The target is the thioredoxin-like protein YusE from Paenibacillaceae.

Target sequence: MNTKQSKITELNEKQLHALANIDIGKAAVLFTTPFCGTCKVALKMLEIVAETNVPYHLYQANINFTPFFREHWQIKSIPALVIIENGSIAKTIYAMRSVADLYEQLT

Starting minibinder sequence: SDELFEVIEELLGEDLSEEQKEAGREYVKKLPSDDPVDLDNFQFEDKDNAKQVLKVAYYFFKGEILENYDEKALDKLADRAIEVVERQ

Predicted complex (target, then binder):
């Protein structure tokens, strides 16, 4: 889970099910855990990207509360950025090396 | 530490067996993080982080998401959790 100050909406498992069944175009979900320092870095980079005009709806989820999606989407490591296009997974990004890199992957 | 589990037990409203405590330690070690976590070297980032860890613990042991809990009580438990970990 993120701090109260995060600008990235956190989704629970019900909301993820809704997201997966609704064609909202382009979305990305960052999976994290509160135990993970690199997850905090990834979230900060995503927050910076969220202030730009990327065409993705940006969300986050605590992997501890989303066991169905951990298995169903085969999330192998965290942080993980799951890219959803037209209601299905387009890809999963594990290498979030910089703000510039993340911006390019989301544009 | 055993003191962190005492904070968790207060949140749960019940005592944990040694088997349950060991399961919690193993769970954290097996999280699919690229930055492995050990409860013996763990530190909280801030109080909100501590609250989130406590909510994960609640979910792990109870099988339910913590809801409708007294925020003042949770705040005190988070402060206690931070203090306990810092003393280690």
């Amino acid at each position: 889970m993120n701090t109260k100050q995060s600008k990235i909406t956190e989704l629970n498992e019900k909301q993820l099910h809704a997201l997966a069944n609704i064609d909202i175009g382009k979305a990305a979900v960052l999976f994290t855990t509160p135990f993970c320092g690199t997850c905090k870095v990834a979230l900060k980079m995503l927050e910076i990207v969220a202030e730009t005009n990327v065409p993705y709806h940006l969300y986050q989820a605590n992997i501890n509360f989303t066991p169905f999606f951990r298995e169903h989407w085969q999330i192998k490591s965290i942080p993980a950025l799951v890219i959803i296009e037209n209601g299905s997974i387009a890809k999963t990004i594990y290498a979030m090396r910089s703000v510039a890199d993340l911006y390019e992957q989301l544009t | 530490s055993d003191e962190l589990f005492e904070v968790i037990e207060e949140l749960l409203g019940e005592d944990l067996s040694e088997e349950q405590k060991e399961a919690g330690r193993e769970y954290v070690k097996k999280l699919p993080s690229d930055d492995p976590v050990d409860l013996d070297n763990f530190q909280f980032e801030d109080k909100d982080n501590a609250k989130q860890v406590l909510k994960v613990a609640y979910y792990f042991f109870k099988g339910e998401i913590l809801e409708n809990y007294d925020e003042k009580a949770l705040d005190k438990l988070a402060d206690r959790a931070i203090e306990v970990v810092e003393r280690q």

Nothing here has been tested at the bench: all structures and effects on binding are computed predictions.

The first candidate changes binder Val28 to Tyr and Val56 to Met. This variant is predicted to bind far less avidly than the starting sequence, which remains the working design. Val28, in helix 2, rests against target Phe35, while Val56, in helix 3, fits among target Pro34, Phe35, Asn64 and Phe65. The larger side chains may crowd these sites, but the variant cannot be placed reliably on the target, and neither mutation can be blamed alone.

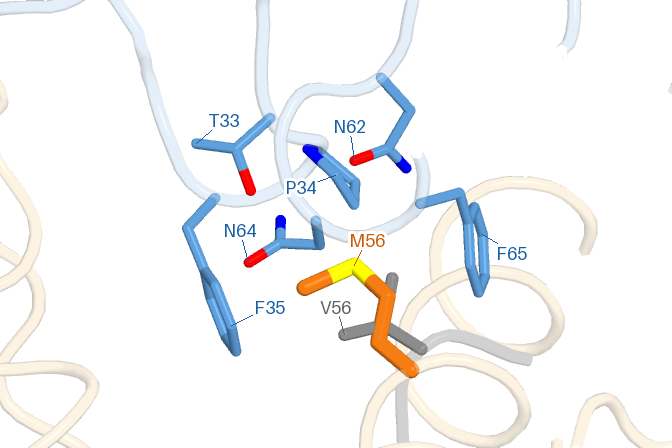
Binder Val56 to Met, with the old side chain gray, the new one orange, and target residues including Pro34, Phe35 and Phe65 blue. Each close-up shows one of several predicted models, with close polar atoms joined by dashes; some don't hold up in repeat predictions, and the text doesn't count them.

The next candidate changes binder Val56 to Glu. According to the prediction, this makes the binder much worse at holding the target, so valine stays. No dependable bound arrangement emerges. A likely reason is that a carboxylate is costly to strip of water, and the nonpolar rings of target Pro34, Phe35 and Phe65 offer little in return.

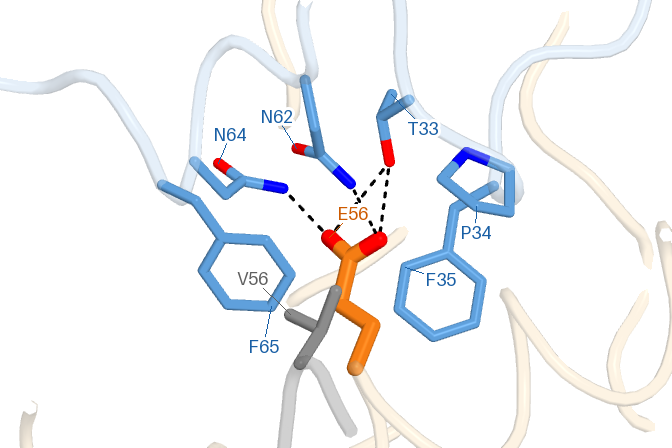
Binder Val56 to Glu, beside target Pro34, Phe35, Asn64 and Phe65.

In the binder loop after helix 2, Ser33 to Ile is paired with Asp34 to Asn. Predicted engagement of the target intensifies, and both mutations enter the working design. Ser33 only grazes the target, whereas Ile33 lies against target Thr33, Phe35 and Cys36. Asn34 gives up the hydrogen bonds that Asp34 makes with target Thr38 and the backbone of Ile78. The new nonpolar packing plausibly outweighs that loss, although the mutations are not tested separately.

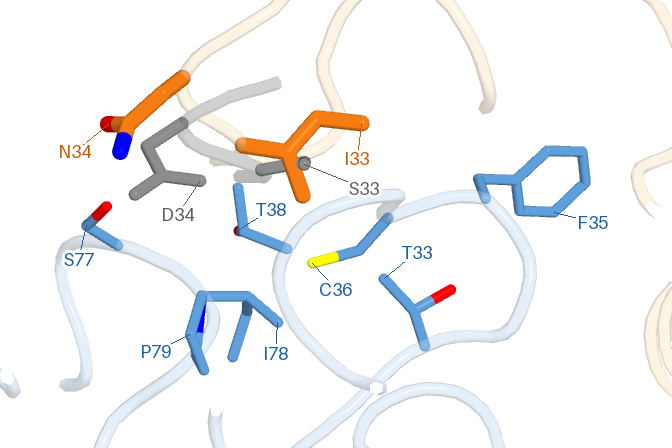
Binder Ser33 to Ile and Asp34 to Asn, with target Thr33, Phe35, Cys36, Thr38 and Ile78.

Binder Glu45 to Asp and Ile65 to Phe, both in loops, come next. Their computed effect on binding, judged against the working design, is a large reduction, and they are dropped. Glu45 forms a salt bridge with target Lys40, while Ile65 has no consistent target contact at this stage. Aspartate has a shorter reach and phenylalanine needs more room, but without a trustworthy model of the complex the cause stays open.

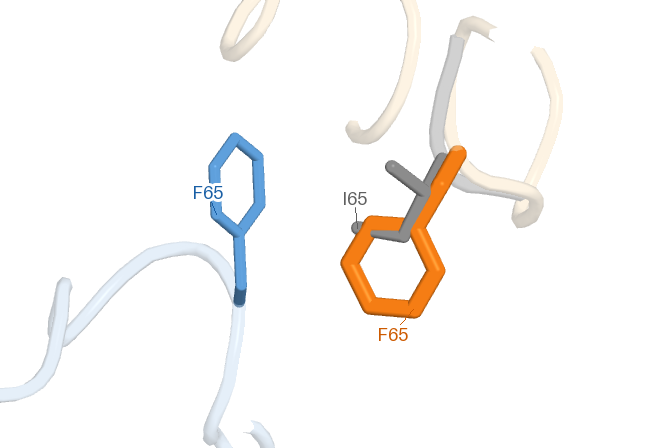
Binder Ile65 to Phe near target Phe65, with the variant laid onto the earlier design's pose.

Following Leu31 to Met and Asn49 to Val, the binder is expected to bind less tightly, so the working design is unchanged. Its loop residue Leu31 leans on target Phe35, and Asn49, in helix 3, hydrogen-bonds to the backbone of target Pro34. A valine side chain cannot make that bond, which may contribute, though the variant's position on the target is uncertain.

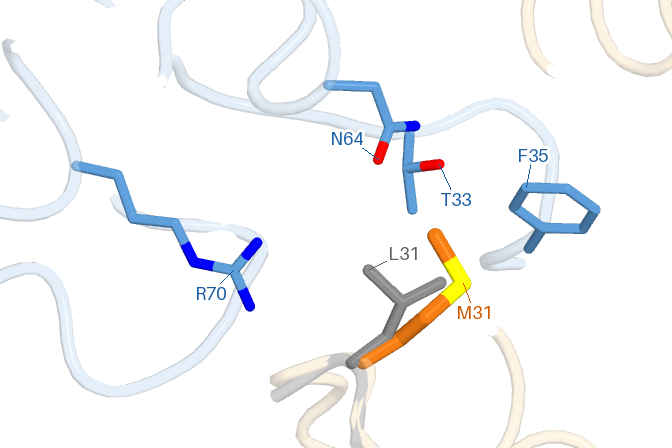
Binder Leu31 to Met, with target Thr33, Phe35, Asn64 and Arg70.

Another candidate changes Val53 to Phe and Val56 to Ile in binder helix 3. It is predicted to bind far less avidly than the working design and is set aside. Val53 sits against target Pro34 and Phe35, and Val56 against Pro34, Asn64 and Phe65. No reliable complex is obtained. Both replacements remain hydrophobic, so the suspected problem is bulk on a helix face that already lies close to the target.

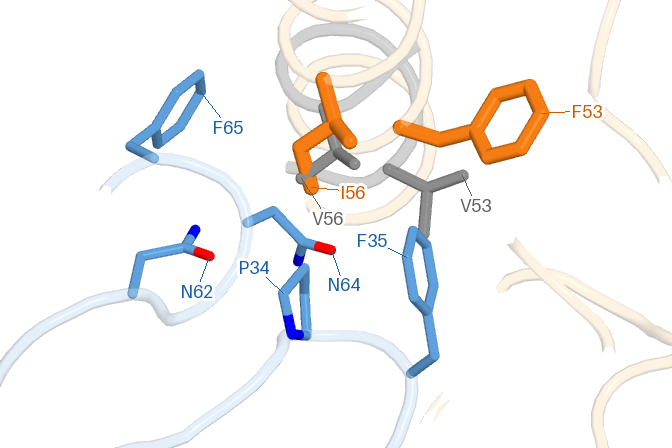
Binder Val53 to Phe and Val56 to Ile, facing target Pro34, Phe35, Asn64 and Phe65.

Binder Val28 to Ile, in helix 2, is combined with Phe42 to Tyr, in a loop. According to the prediction, the pair makes the binder much worse at holding the target, and neither is kept. Both original residues touch target Phe35. An extra carbon or a hydroxyl might be hard to accommodate around that ring, but the new contacts are too uncertain to tell.

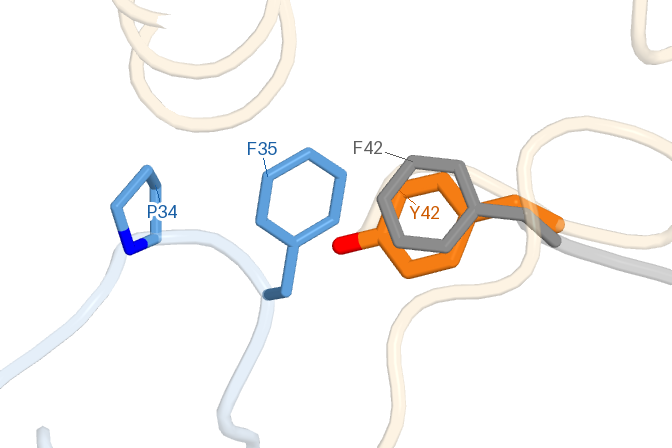
Binder Phe42 to Tyr near target Pro34 and Phe35, with the variant superimposed on the earlier design's pose.

With binder Tyr59 to Ile, in helix 3, modelled engagement of the target wanes, and tyrosine is retained. Tyr59 lies against target Phe65, whereas the isoleucine variant has no well-defined placement. A shorter, branched side chain probably cannot reproduce the reach and broad surface of the aromatic ring.

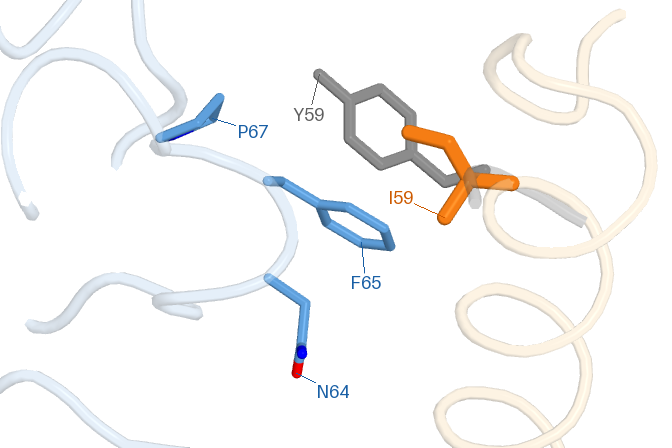
Binder Tyr59 to Ile, beside target Asn64, Phe65 and Pro67.

The next candidate carries binder Pro32 to Val and Val56 to Ala. The predicted effect on binding is a large reduction, and the working design stands. Loop residue Pro32 contacts target Arg70 and shares a main-chain hydrogen bond with target Ile78. Removing proline could loosen the loop, while alanine offers less surface to target Pro34 and Phe65. Either could matter, and there is no credible bound structure to distinguish them.

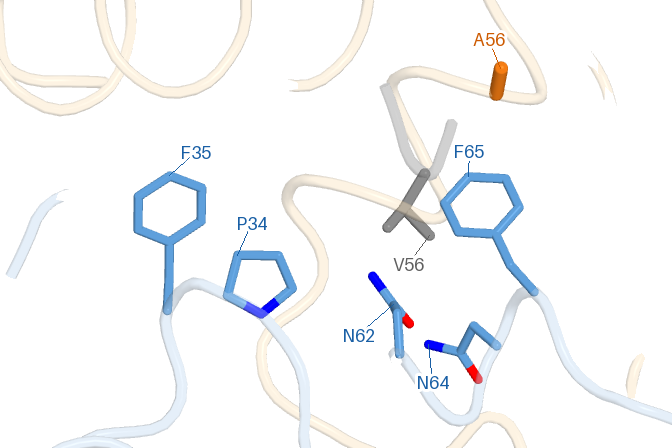
Binder Val56 to Ala, among target Pro34, Phe35, Asn64 and Phe65.

Following Gly24 to Phe, in helix 2, the binder is predicted to bind far more tightly, and the mutation joins the working design. Gly24 makes no consistent target contact, and Phe24 only brushes target Phe35, so direct contacts do not explain a gain this large. Glycine favors helices poorly, and replacing it may steady helix 2 or fill space beside the binder residues surrounding that target ring.

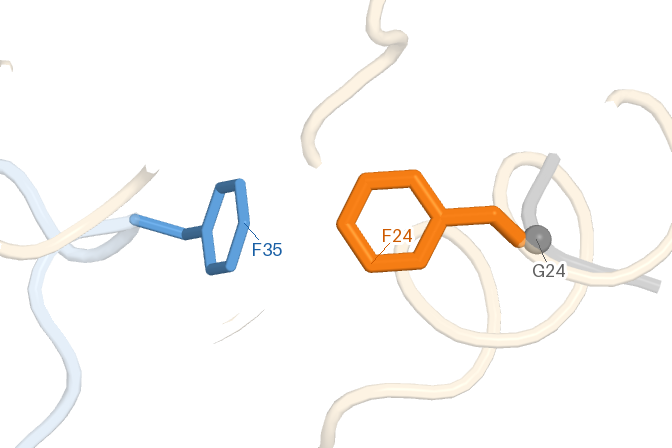
Binder Gly24 to Phe, with target Phe35.

Binder loop mutations Pro32 to Gly and Glu45 to Phe are tried together. The variant is expected to bind far less avidly than the working design and is discarded. Gly32 only skims target Arg70 and loses the main-chain bond to target Ile78. Phe45 exchanges the salt bridge to target Lys40 for packing against Cys36 and Gly37. Binder Ile33 also loses contact with target Phe35, suggesting that the disturbance spreads along the loop.

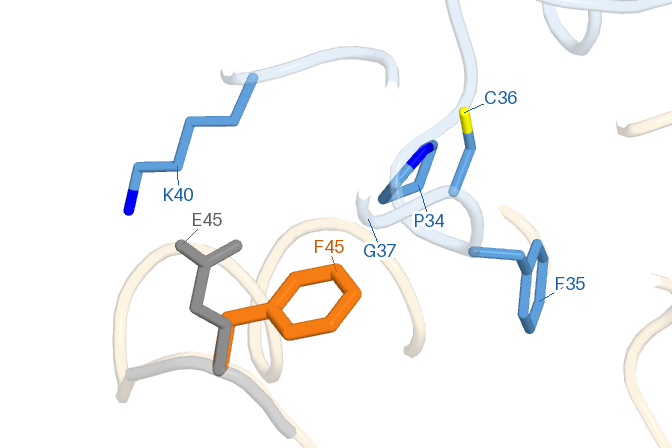
Binder Glu45 to Phe, near target Cys36, Gly37 and Lys40.

Next come binder Ile33 to Asp and Asn49 to Asp. The prediction has them making the binder much worse at holding the target, so both are rejected. The variant cannot be positioned with confidence, but chemistry suggests possible causes. Asp33 brings charge to where isoleucine meets target Thr33, Phe35 and Cys36. Asp49 lacks the amide with which asparagine can donate a hydrogen bond to the carbonyl of target Pro34.

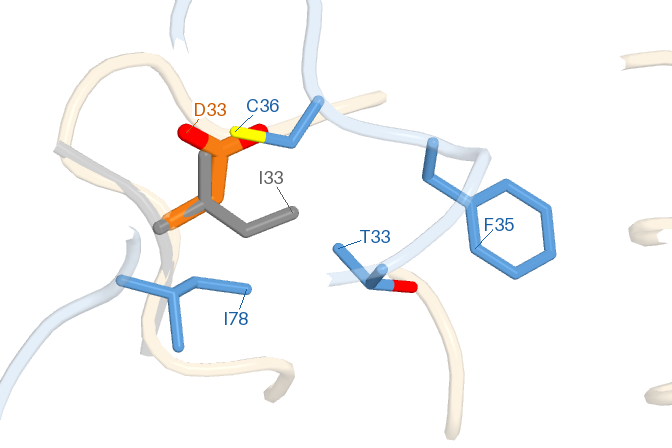
Binder Ile33 to Asp, with target Thr33, Phe35, Cys36 and Ile78.

Binder Val56 to Ala is now tried alone. Computed engagement of the target falls sharply, and valine stays. Alanine still touches target Asn64 but no longer reaches Pro34, Phe35 or Phe65. With no second mutation to confuse the reading, this suggests that valine's methyl groups supply important packing against those rings.

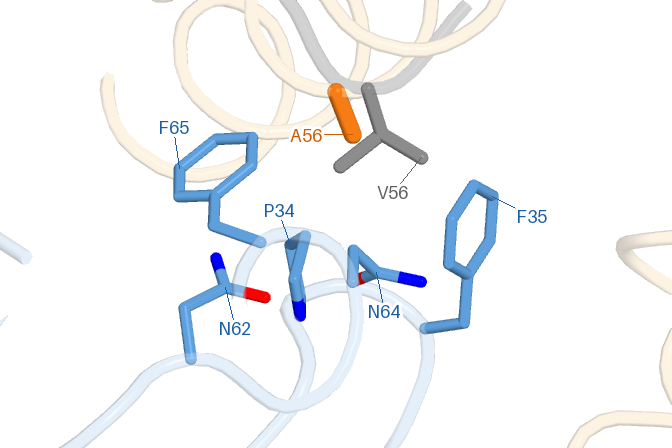
Binder Val56 to Ala, facing target Pro34, Phe35, Asn62, Asn64 and Phe65.

At the same binder position, the predicted effect of Val56 to Ser is a large reduction in binding, leaving the working design as it is. Serine gains a hydrogen bond to target Asn62 and keeps contact with Asn64, but loses Pro34, Phe35 and Phe65. The salt bridge between binder Glu45 and target Lys40 also disappears. A new hydrogen bond apparently cannot repay the lost hydrophobic packing.

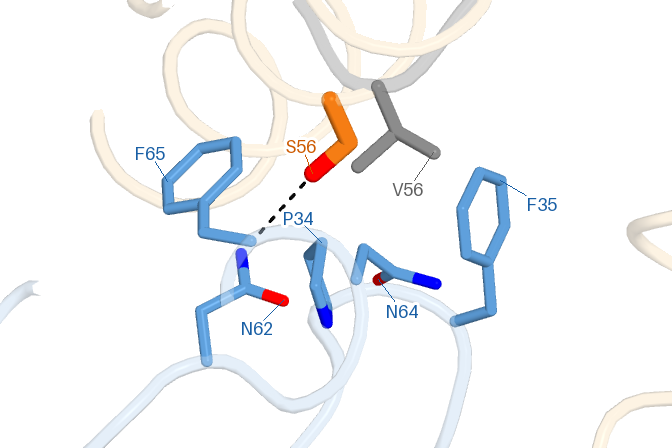
Binder Val56 to Ser, with target Pro34, Phe35, Asn62, Asn64 and Phe65.

Following Tyr27 to Glu, in helix 2, the binder is expected to bind about as tightly as the working design, which keeps its tyrosine. Tyr27 hydrogen-bonds to target Asn64, whereas Glu27 finds no lasting partner. Elsewhere, binder Pro32 gains contact with target Ser77, and binder Glu45 loses its salt bridge to target Lys40. The lost polar interactions may therefore be dispensable, or offset by the new contact.

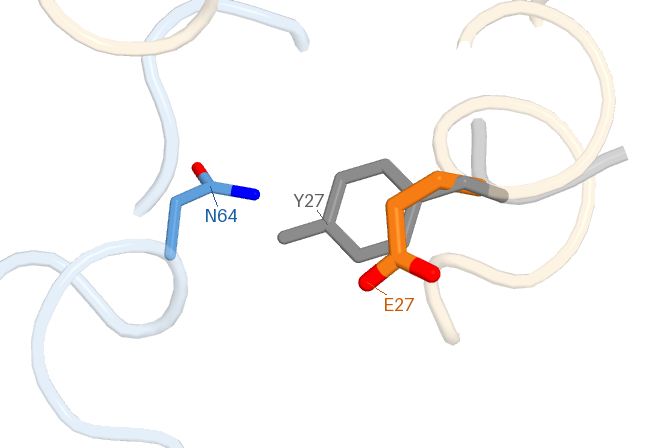
Binder Tyr27 to Glu, beside target Asn64.

Binder Lys30 to Asn, in helix 2, is paired with the loop mutation Phe42 to Ile. This variant is predicted to bind more avidly and becomes the working design. Lys30 has a backbone hydrogen bond to target Arg70, with which Asn30 makes only slight contact. Ile42 rests on target Phe35, as Phe42 does. Isoleucine may fit that ring better, but the contacts do not account for the gain, and the credit belongs to the pair.

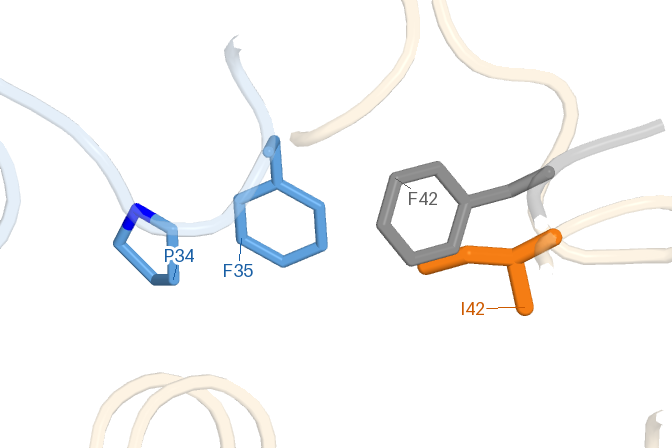
Binder Phe42 to Ile, with target Pro34 and Phe35.

Another candidate changes Asn49 to Tyr and Tyr59 to Met in binder helix 3. According to the prediction, it is much worse at holding the target, and it is not carried forward. Tyr49 keeps the hydrogen bond to the backbone of target Pro34 and adds packing against Pro34 and Lys40, while Met59 still meets target Phe65. Binder Ile33 trades target Ile78 for Thr33, and binder Asn34 and Asp35 gain main-chain bonds to target Ile78 and Gly37, respectively. These contacts do not explain the decline: a busier interface need not be a better one.

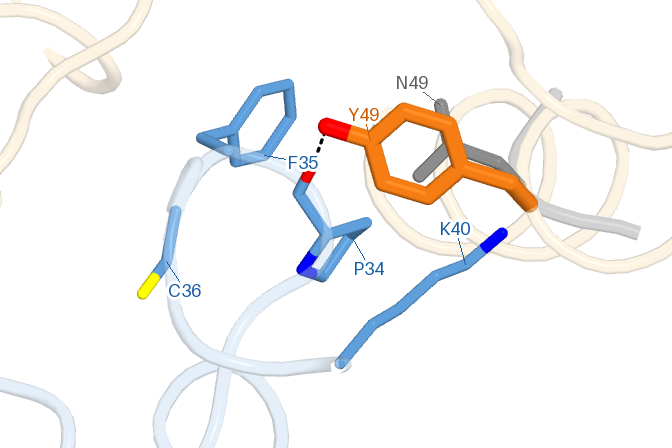
Binder Asn49 to Tyr, near target Pro34, Phe35, Cys36 and Lys40.

With binder Leu31 to Met on its own, predicted engagement of the target wanes steeply, and leucine is kept. Methionine preserves the loop's contact with target Phe35 and adds Thr33, so no lost contact accounts for the result. Perhaps the flexible, unbranched chain costs more to hold still or supports the loop less well.

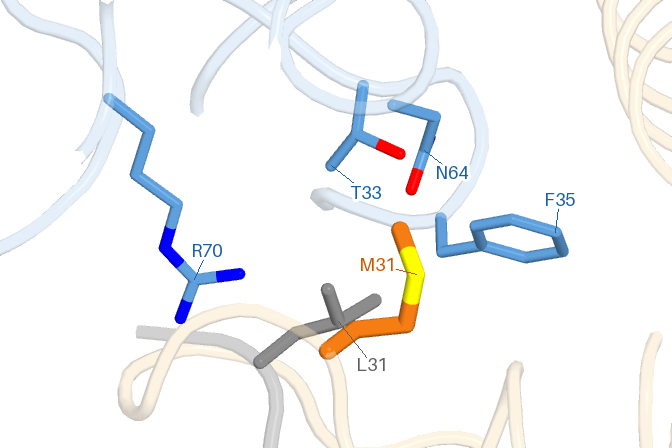
Binder Leu31 to Met, beside target Thr33, Phe35, Asn64 and Arg70.

The best design overall carries Gly24 to Phe, Lys30 to Asn, Ser33 to Ile, Asp34 to Asn and Phe42 to Ile. It is predicted to bind far better than the start, and its interface is modelled with confidence.

Final sequence: SDELFEVIEELLGEDLSEEQKEAFREYVKNLPINDPVDLDNIQFEDKDNAKQVLKVAYYFFKGEILENYDEKALDKLADRAIEVVERQ

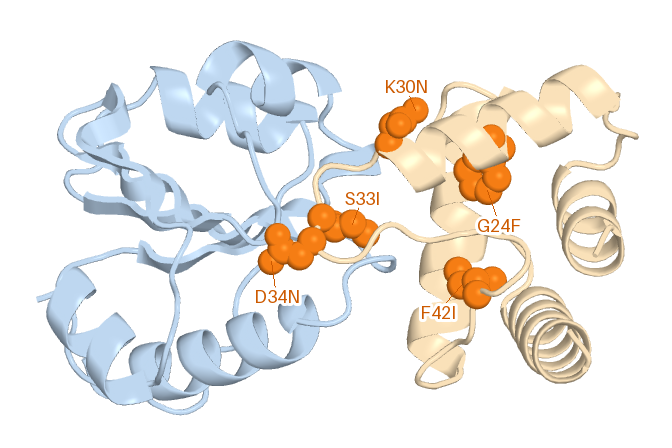
The whole final complex, with the target pale blue, the binder pale orange and side chains that differ from the start as orange spheres.

For this target, the predictions favor a closely fitted hydrophobic surface around its Pro34, Phe35 and Phe65. Binder Val28, Leu31, Ile33, Val37 and Ile42 gather around target Phe35, binder Val53 and Val56 span that ring and Pro34, and binder Val56, Tyr59 and Ile65 meet target Phe65. Single mutations give the clearest preferences in the binder: valine at 56, leucine over methionine at 31, tyrosine over isoleucine at 59, and phenylalanine over glycine at 24, despite its slight contact.

Around this core, the favored design keeps Pro32, with its main-chain bond to target Ile78, and the small hydrogen-bond donor Asn49, though both are varied only alongside other mutations. Acidic binder residues Glu45 and Asp46 pair with target Lys40, but the Glu45 bridge and the hydrogen bond from binder Tyr27 seem more negotiable than the packing. The predictions argue against a charged, polar or smaller side chain at binder position 56 and, less directly, against extra bulk at 28, 53 and 56 or negative charge at 33 and 49.